# Designing an antibody Fv against the sulfur carrier protein ThiS

Target, ThiS from an Opitutales bacterium: MGEEKDINILVNGKMFTVSFGKTVGGFLGEIGFNPERCVVEINLSAKKYADFKDLKLSDGDVLEVMSIVAGG

Starting heavy and light chains, each numbered sequentially: VH: EVQLVESGGGLVQPGGSLRLSCAASGFSYDVLVSHWVRQAPGKGLEWVARIKLPRGETRYADSVKGRFTISADTSKNTAYLQMNSLRAEDTAVYYCARSPEVEDSSSYYFLYWGQGTLVTVSS VL: DIQMTQSPSSLSASVGDRVTITCRASQDISDGDNYYLAWYQQKPGKAPKLLIYWAEFLRSGVPSRFSGSGSGTDFTLTISSLQPEDFATYYCQQFLDEPLTFGQGTKVEIK

Here is the predicted structure of the unmutated complex.
């Protein structure tokens, strides 16, 4: 039983298959990032957690993810 | 949909051996750290072992070192726990679990869990 | 090894109550702004279920009545309005370093 709707996204040059409805923040946590400590470029727009926390992934999305490390 | 299914539990005498399996499906390859976590009847959770893929690096809780061996067959998406020299205190439900790797560290939270398989070590 | 101590060990509560469970680590489990703590819910006969990780991040699909807070050595899980399906045992877990360790659990029972 279930909604068998998966989408495909490209993240840092690698393809992922994720469930429909997955948020950017949820996905980042599932692959080991701390979502509050990331900058994500989606469609050439850089976003921090406050801007992407409720944003849902769409089929064909291209993400570039960078962890915010200590300044130096 | 991500699924983990354990098998291989049962009743075994002290000093005996048992091999547990954890078959996985529905994963992306980036969630490749496989763990075993056990729970004695009426007790809390105890981490037992993990294996990182593809390098095959392993770590064990002190309570099982030298007796248990974790391994994996990536072609079958299956992790194993070989348990030797079993003792009464090894009696527990054994869960397999999967986690991402946090920046090549030893930091793991358990995103996915199997249903558990009971191992009873008793005369 | 990092020991995790939960309080209380058990509690009785009514539907609608605000419930607070605390977890204390034997050493600091923060690294900068990263707080290496997770919370799990476990119902009898079932596997644990991850509720919260990085101390305050609610896993997708977990009801918003659950929240986490804390830093350093002291962390809290709060259920703002207890529901019938929330009667379970709750575990904290540090994930700063191996061996990965859990609190002893807090059983939340119906009053």
């Amino acid at each position: 039983m279930g909604e068998e709707k998966d989408i495909n996204i490209l993240v840092n040059g690698k393809m992922f298959t994720v469930s429909f409805g997955k948020t950017v923040g949820g996905f980042l946590g599932e692959i080991g990032f701390n979502p509050e400590r990331c900058v994500v470029e989606i469609n050439l727009s850089a976003k921090k957690y406050a801007d992407f926390k409720d944003l849902k992934l769409s089929d064909g999305d291209v993400l570039e993810v960078m962890s915010i490390v200590a300044g130096g | 949909e991500v699924q983990l299914v354990e098998s291989g539990g049962g009743l075994v005498q002290p000093g005996g051996s048992l091999r547990l399996s954890c078959a996985a499906s529905g994963f992306s390859y980036d969630v490749l750290v496989s763990h075993w976590v056990r729970q004695a009847p009426g007790k809390g959770l105890e981490w037992v072992a993990r294996i990182k893929l593809p390098r095959g690096e392993t770590r064990y809780a002190d309570s099982v070192k030298g007796r248990f061996t974790i391994s994996a067959d990536t072609s079958k998406n299956t992790a194993y726990l070989q348990m030797n020299s079993l003792r009464a205190e090894d009696t527990a439900v054994y869960y397999c679990a999967r986690s991402p790797e946090v920046e090549d560290s030893s930091s793991y939270y358990f995103l996915y869990w199997g249903q558990g398989t009971l191992v009873t070590v008793s005369s | 090894d990092i020991q995790m101590t939960q309080s209380p060990s058990s509690l009785s509560a009514s539907v609608g109550d605000r419930v607070t469970i605390t977890c204390r680590a034997s050493q600091d489990i923060s690294d900068g702004d990263n707080y290496y703590l997770a919370w799990y819910q476990q119902k009898p006969g079932k596997a644990p279920k991850l509720l919260i990780y990085w101390a305050e991040f609610l896993r997708s699909g977990v009801p918003s009545r659950f929240s986490g807070s804390g830093s350093g050595t002291d962390f809290t899980l709060t259920i703002s309005s207890l529901q019938p399906e929330d009667f379970a045992t709750y575990y904290c877990q540090q994930f700063l370093d191996e061996p990965l360790t859990f609190g002893q659990g807090t059983k939340v029972e119906i009053k």

All structures and outcomes here are computed predictions, and none has been checked by experiment.

## Round 1

Heavy V102→Y, in CDR-H3, decreases predicted affinity relative to the template, meaning the best design so far. The valine only grazes target G32. Tyrosine is much larger and may not fit in this setting, but the variant has no reliable pose to confirm a clash. The starting design remains the template.

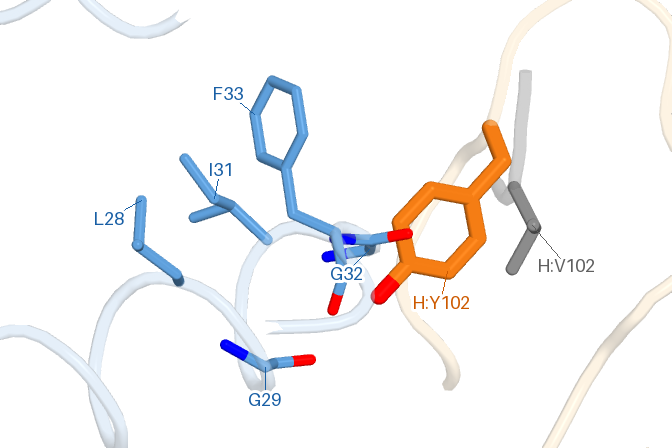
Heavy V102→Y on the earlier pose near target G29, I31, G32 and F33, with the old side chain gray, the new one orange and target residues blue. Here and below, any dashes link polar atoms that lie close in one sampled model; the text goes by what most predictions agree on, which may be fewer bonds.

## Round 2

Heavy S28→D + heavy Y109→G is predicted to be harmful and is dropped. In the template, S28 of CDR-H1 brushes target F16, and Y109 of CDR-H3 hydrogen-bonds to the backbone of target G29. The variant cannot be placed with confidence. Glycine removes that whole side chain, while aspartate brings charge near an aromatic ring, so either could be responsible.

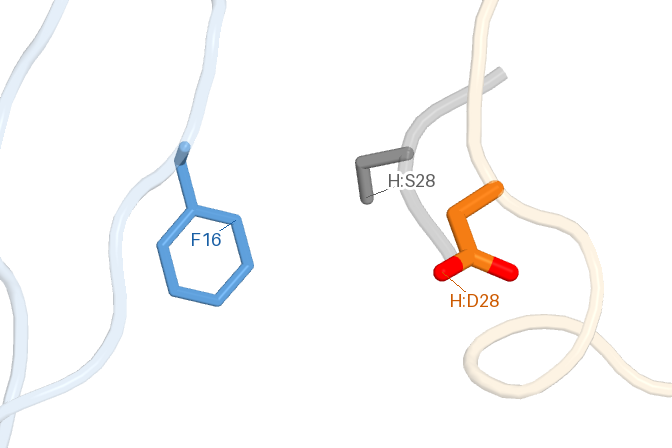
Heavy S28→D beside target F16, overlaid on the earlier pose.

## Round 3

With heavy S28→T alone, predicted affinity increases. Where serine just reached target F16, threonine hydrogen-bonds to the backbone of target T17 and packs against that strand residue. It retains a hydroxyl and adds a methyl group, which probably helps it settle against the strand. This variant becomes the template.

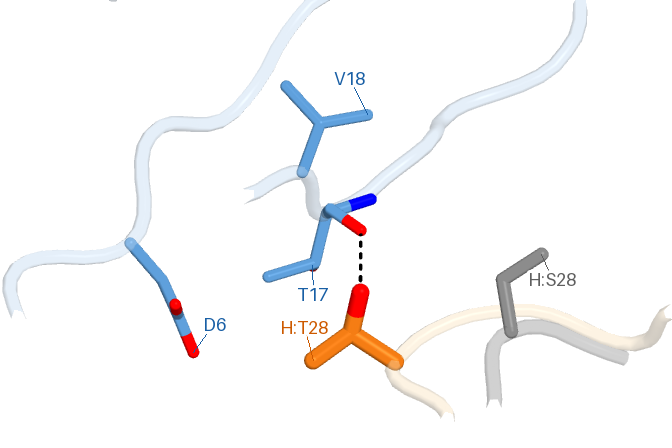
Heavy S28→T near target D6, T17 and V18, with the old binder overlaid on the new pose.

## Round 4

The predicted effect of light W54→L + light E56→Q, both in CDR-L2, is strongly negative, and the template stays. W54 packs against target F33 and N34 and hydrogen-bonds to the F33 backbone. E56 lies against target E36, a like charge. No dependable pose emerges for the variant. Leucine lacks tryptophan's broad ring and NH donor, a loss that plausibly outweighs any relief from neutralizing E56.

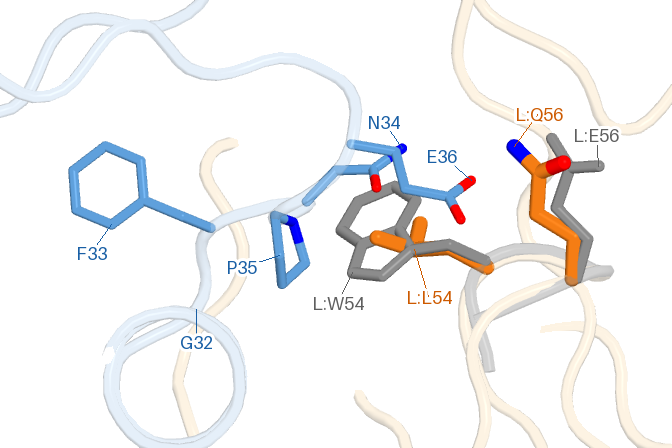
Light W54→L + light E56→Q along target G32 to E36, overlaid on the earlier pose.

## Round 5

Heavy T28→S + light D33→N sharply decreases predicted affinity and is discarded. The first change undoes round 3. The second neutralizes a CDR-L1 aspartate that meets target R37 through a salt bridge, packing and a backbone hydrogen bond. The variant's placement is uncertain, but both sites are probably weakened at once.

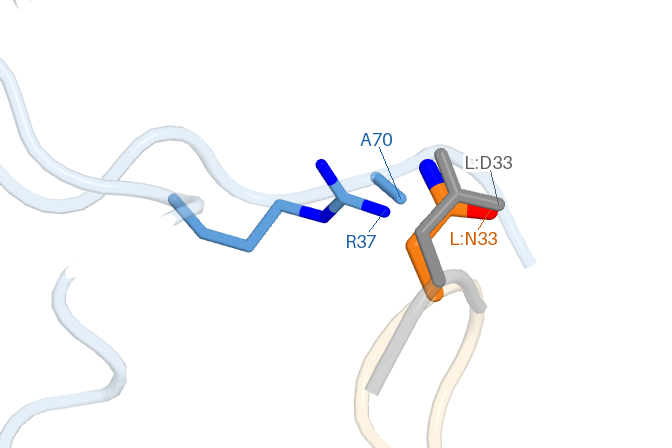
Light D33→N with target R37 and A70.

## Round 6

Heavy T28→P + heavy L111→N is predicted to be very harmful, so neither is kept. Proline has no hydroxyl or backbone NH to offer the backbone of target T17. In CDR-H3, polar asparagine replaces a leucine that packs against target E30. Both are plausible losses, although the model finds no convincing pose.

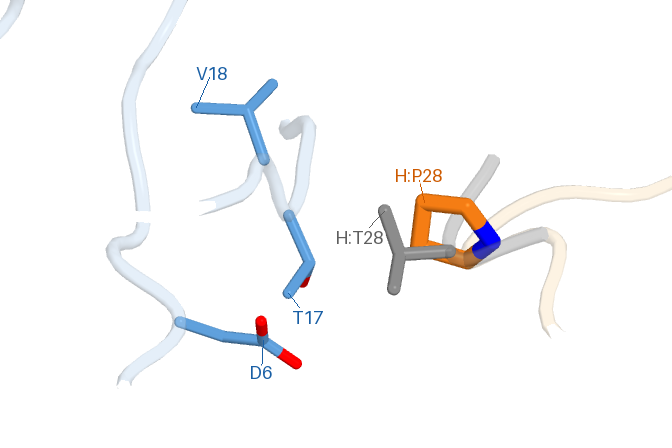
Heavy T28→P near target D6, T17 and V18, overlaid on the earlier pose.

## Round 7

Predicted affinity decreases steeply with heavy V102→L + heavy Y109→H, and the template stands. Leucine adds bulk where valine skims target G32. Histidine is shorter than tyrosine and may not reach the backbone of target G29. The binding geometry is unresolved, and the two effects cannot be separated.

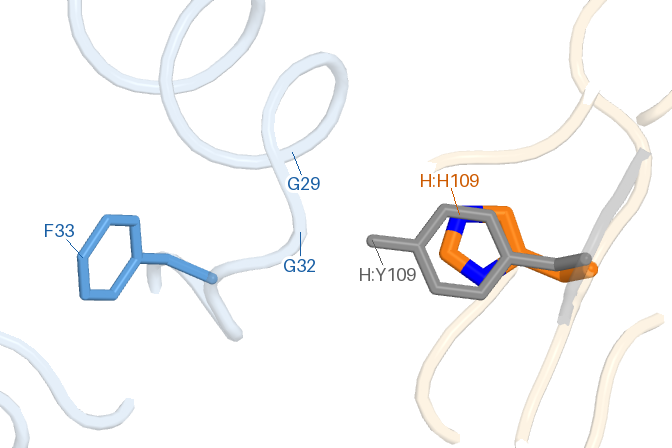
Heavy Y109→H near target G29, G32 and F33, overlaid on the earlier pose.

## Round 8

Heavy R55→S + heavy V102→Y has a large negative predicted effect and is set aside. R55, in CDR-H2, makes no lasting contact with the target, and V102 makes only its marginal one with target G32. With no trustworthy pose for the variant, the contacts do not explain the size of the drop.

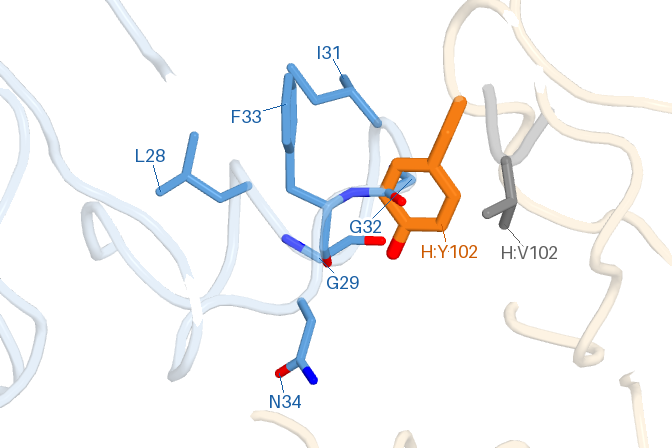
Heavy V102→Y near target L28, G29 and I31 to N34, overlaid on the earlier pose.

## Round 9

Heavy Y29→M, in CDR-H1, greatly decreases predicted affinity. The tyrosine packs against a hydrophobic patch of target F16, V18, F27 and I31, and hydrogen-bonds to target E30. Methionine yields no reliable pose. It is hydrophobic too, so the flat ring, the hydroxyl or both appear to matter. Y29 stays.

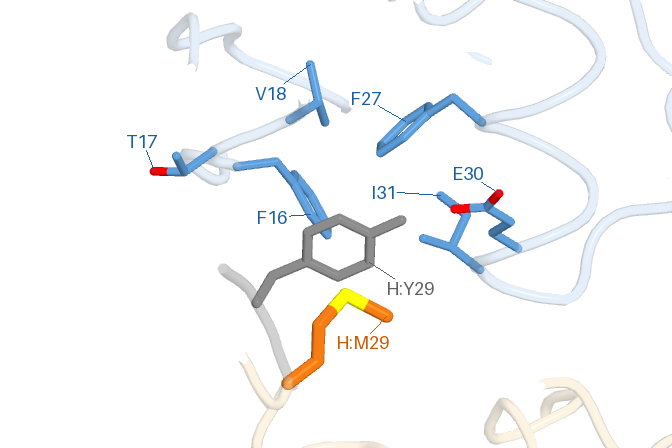
Heavy Y29→M among target F16, T17, V18, F27, E30 and I31.

## Round 10

Heavy L111→F + light F57→E is predicted to be helpful, and the pair enters the template. Leucine packed only on target E30, whereas phenylalanine also covers G29, a helix glycine whose lack of a side chain leaves room for a ring. Neighboring heavy Y112 gains a hydrogen bond to E30.

In CDR-L2, light F57 rested on target G25, P35, E36 and Y49. Glutamate keeps the P35 and Y49 packing and adds a hydrogen bond to Y49, though it places another negative charge near E36. Neither change can be credited alone.

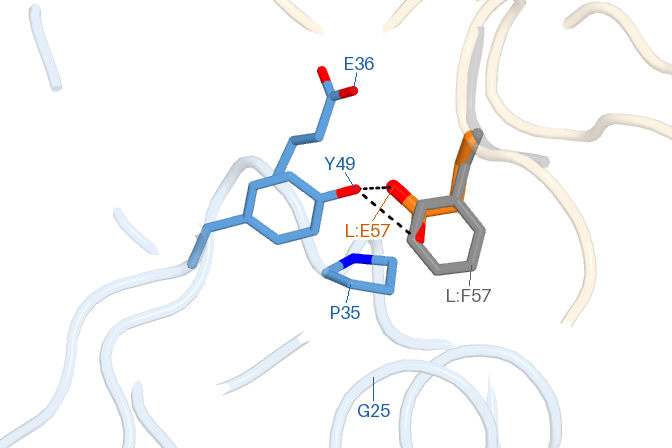
Light F57→E with target G25, P35, E36 and Y49.

## Round 11

For heavy P100→V, the predicted effect is strongly negative. This CDR-H3 proline packs on target E30, I31 and G32, where the helix gives way to a loop, but valine retains only I31. Proline's ring probably both fits this surface and holds the binder loop in shape, and it remains in the template.

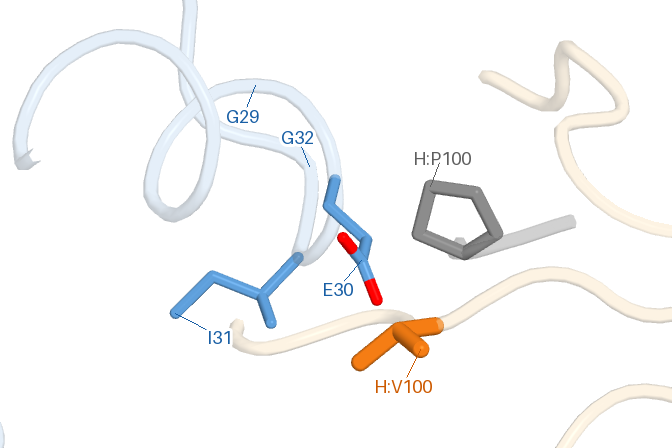
Heavy P100→V beside target G29 to G32.

## Round 12

Heavy V102→Y + light D33→G is predicted to be very harmful and is not adopted. Tyrosine again replaces the valine in slight contact with target G32, while glycine removes the side chain lying against target R37 and may loosen CDR-L1. The variant's pose is too uncertain to show which matters more.

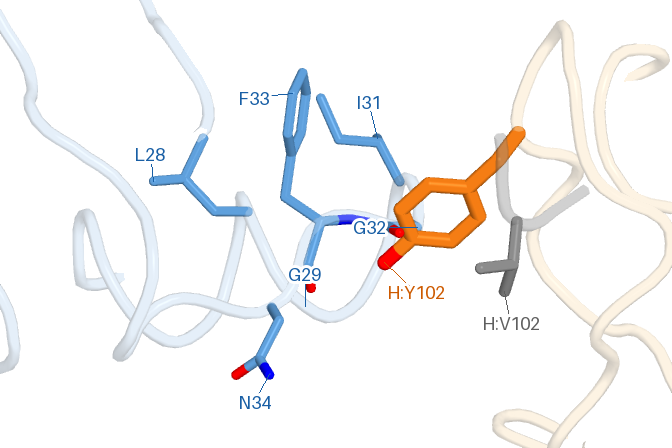
Heavy V102→Y in the variant with light D33→G, overlaid on the earlier pose near target G29, I31, G32 and F33.

## Round 13

Heavy V31→Y + heavy V102→Y is predicted to be harmless, leaving the modelled affinity about level and the template unchanged. V31, in CDR-H1, had no stable contact, but Y31 packs on target E30 and hydrogen-bonds to its backbone. Y102 goes beyond valine's light touch on G32 to pack on target F16, I31 and F33 and hydrogen-bond to the V11 backbone. Heavy S107 now packs on target G32 and hydrogen-bonds to its backbone.

Tyrosine can therefore fit at heavy 102 in the model. The contacts do not reveal why these additions bring no net gain.

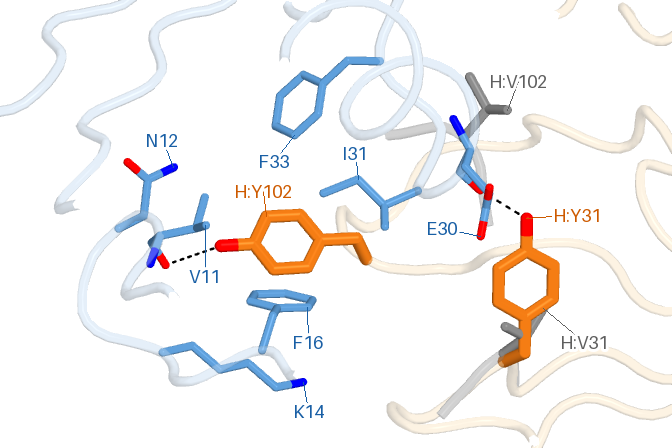
Heavy V31→Y + heavy V102→Y near target V11, N12, F16, E30, I31 and F33, with the old binder overlaid on the new pose.

## Round 14

Heavy V102→Y + light N34→D causes a large decrease in predicted affinity, and the template is retained. Light N34, in CDR-L1, hydrogen-bonds to target N34. Aspartate cannot donate a side-chain hydrogen bond and adds negative charge not far from target E36. This may contribute, but no clear pose emerges, and heavy Y102 could share the responsibility.

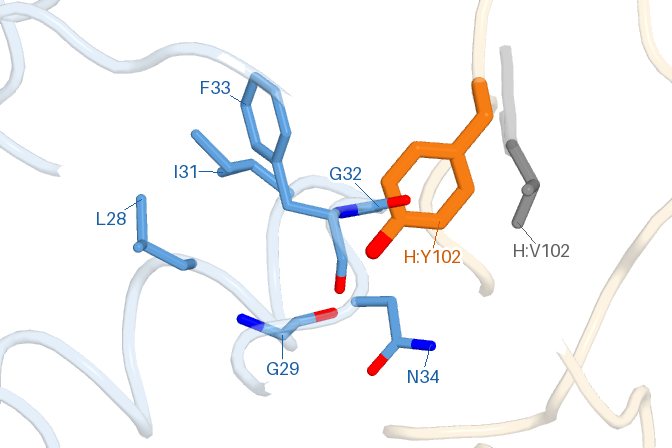
Heavy V102→Y in the variant with light N34→D, overlaid on the earlier pose near target G29 and I31 to N34.

## Round 15

The predicted effect of heavy Y112→N + light D33→E is severely negative, so both are dropped. Asparagine may be too short to keep the CDR-H3 tyrosine's hydrogen bond to target E30. Glutamate preserves the charge facing target R37 but lengthens the side chain, possibly disturbing the fit. The variant has no dependable pose to test either idea.

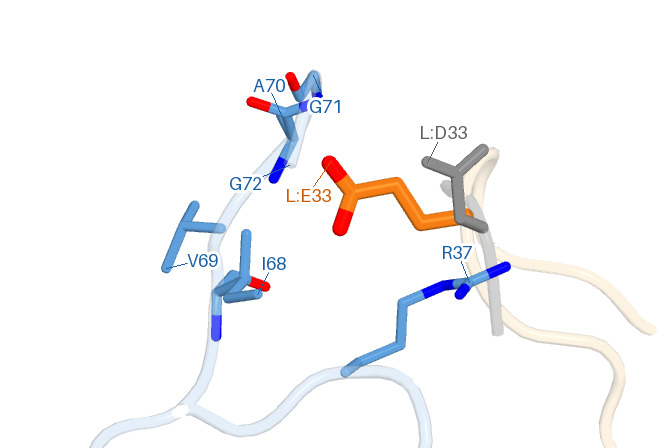
Light D33→E near target R37 and I68 to G72, overlaid on the earlier pose.

## Round 16

Heavy V102→Y + heavy Y108→N increases predicted affinity, and both are carried forward. In place of valine's faint contact with target G32, Y102 packs on target I31 and F33 and hydrogen-bonds to N12. Heavy S107 again packs on G32 and hydrogen-bonds to its backbone.

Heavy 108 has no persistent target contact before or after. Removing its ring may let CDR-H3 accommodate Y102, though round 13 shows that Y102 can also fit with Y108 present. The gain belongs to the pair.

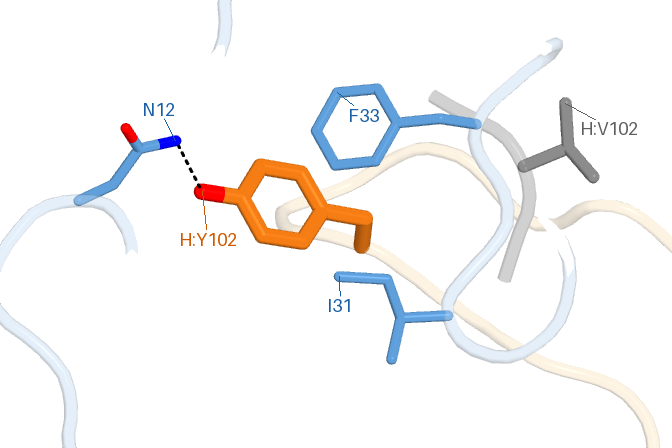
Heavy V102→Y with target N12, I31 and F33, with the old binder overlaid on the new pose.

## The resulting design

The best design overall is that of round 16, carrying heavy S28→T + heavy V102→Y + heavy Y108→N + heavy L111→F + light F57→E. Its predicted affinity is far above the starting design's, and its modelled interface is moderately confident.

Final sequences: VH: EVQLVESGGGLVQPGGSLRLSCAASGFTYDVLVSHWVRQAPGKGLEWVARIKLPRGETRYADSVKGRFTISADTSKNTAYLQMNSLRAEDTAVYYCARSPEYEDSSSNYFFYWGQGTLVTVSS VL: DIQMTQSPSSLSASVGDRVTITCRASQDISDGDNYYLAWYQQKPGKAPKLLIYWAEELRSGVPSRFSGSGSGTDFTLTISSLQPEDFATYYCQQFLDEPLTFGQGTKVEIK

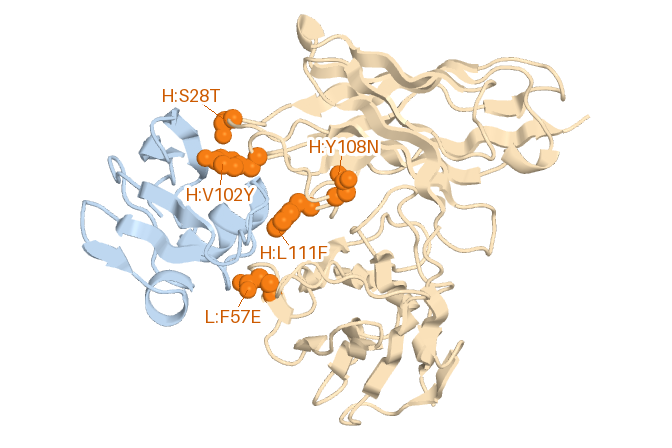
The final complex, with the target pale blue, the binder pale orange and side chains that differ from the start as orange spheres.

## What this target wants from a binder

The predictions favor a heavy chain that grips target G29 to F33 and the nearby strand. Single changes give the clearest evidence: threonine at heavy 28 for target T17, tyrosine at heavy 29 for the hydrophobic patch and E30, and proline at heavy 100 for E30 to G32. Aromatic heavy Y109, F111 and Y112 add packing and hydrogen bonds at G29 and E30. Tyrosine at heavy 102 reaches N12, I31 and F33, but improves the prediction only when paired with heavy N108.

On the light chain, the favored design keeps a short acid, D33, at target R37, an amide, N34, at target N34, and a broad ring, W54, on target F33 and N34. Light E57 hydrogen-bonds to target Y49 and is tolerated near E36. Support for these comes from paired changes, so it is less certain.

The predictions argue against replacing heavy Y29 or P100 with merely hydrophobic residues, shortening the hydrogen-bonding aromatics, or altering light D33 and N34. They also caution against assuming that extra contacts raise predicted affinity, or that a change will behave alike in every context.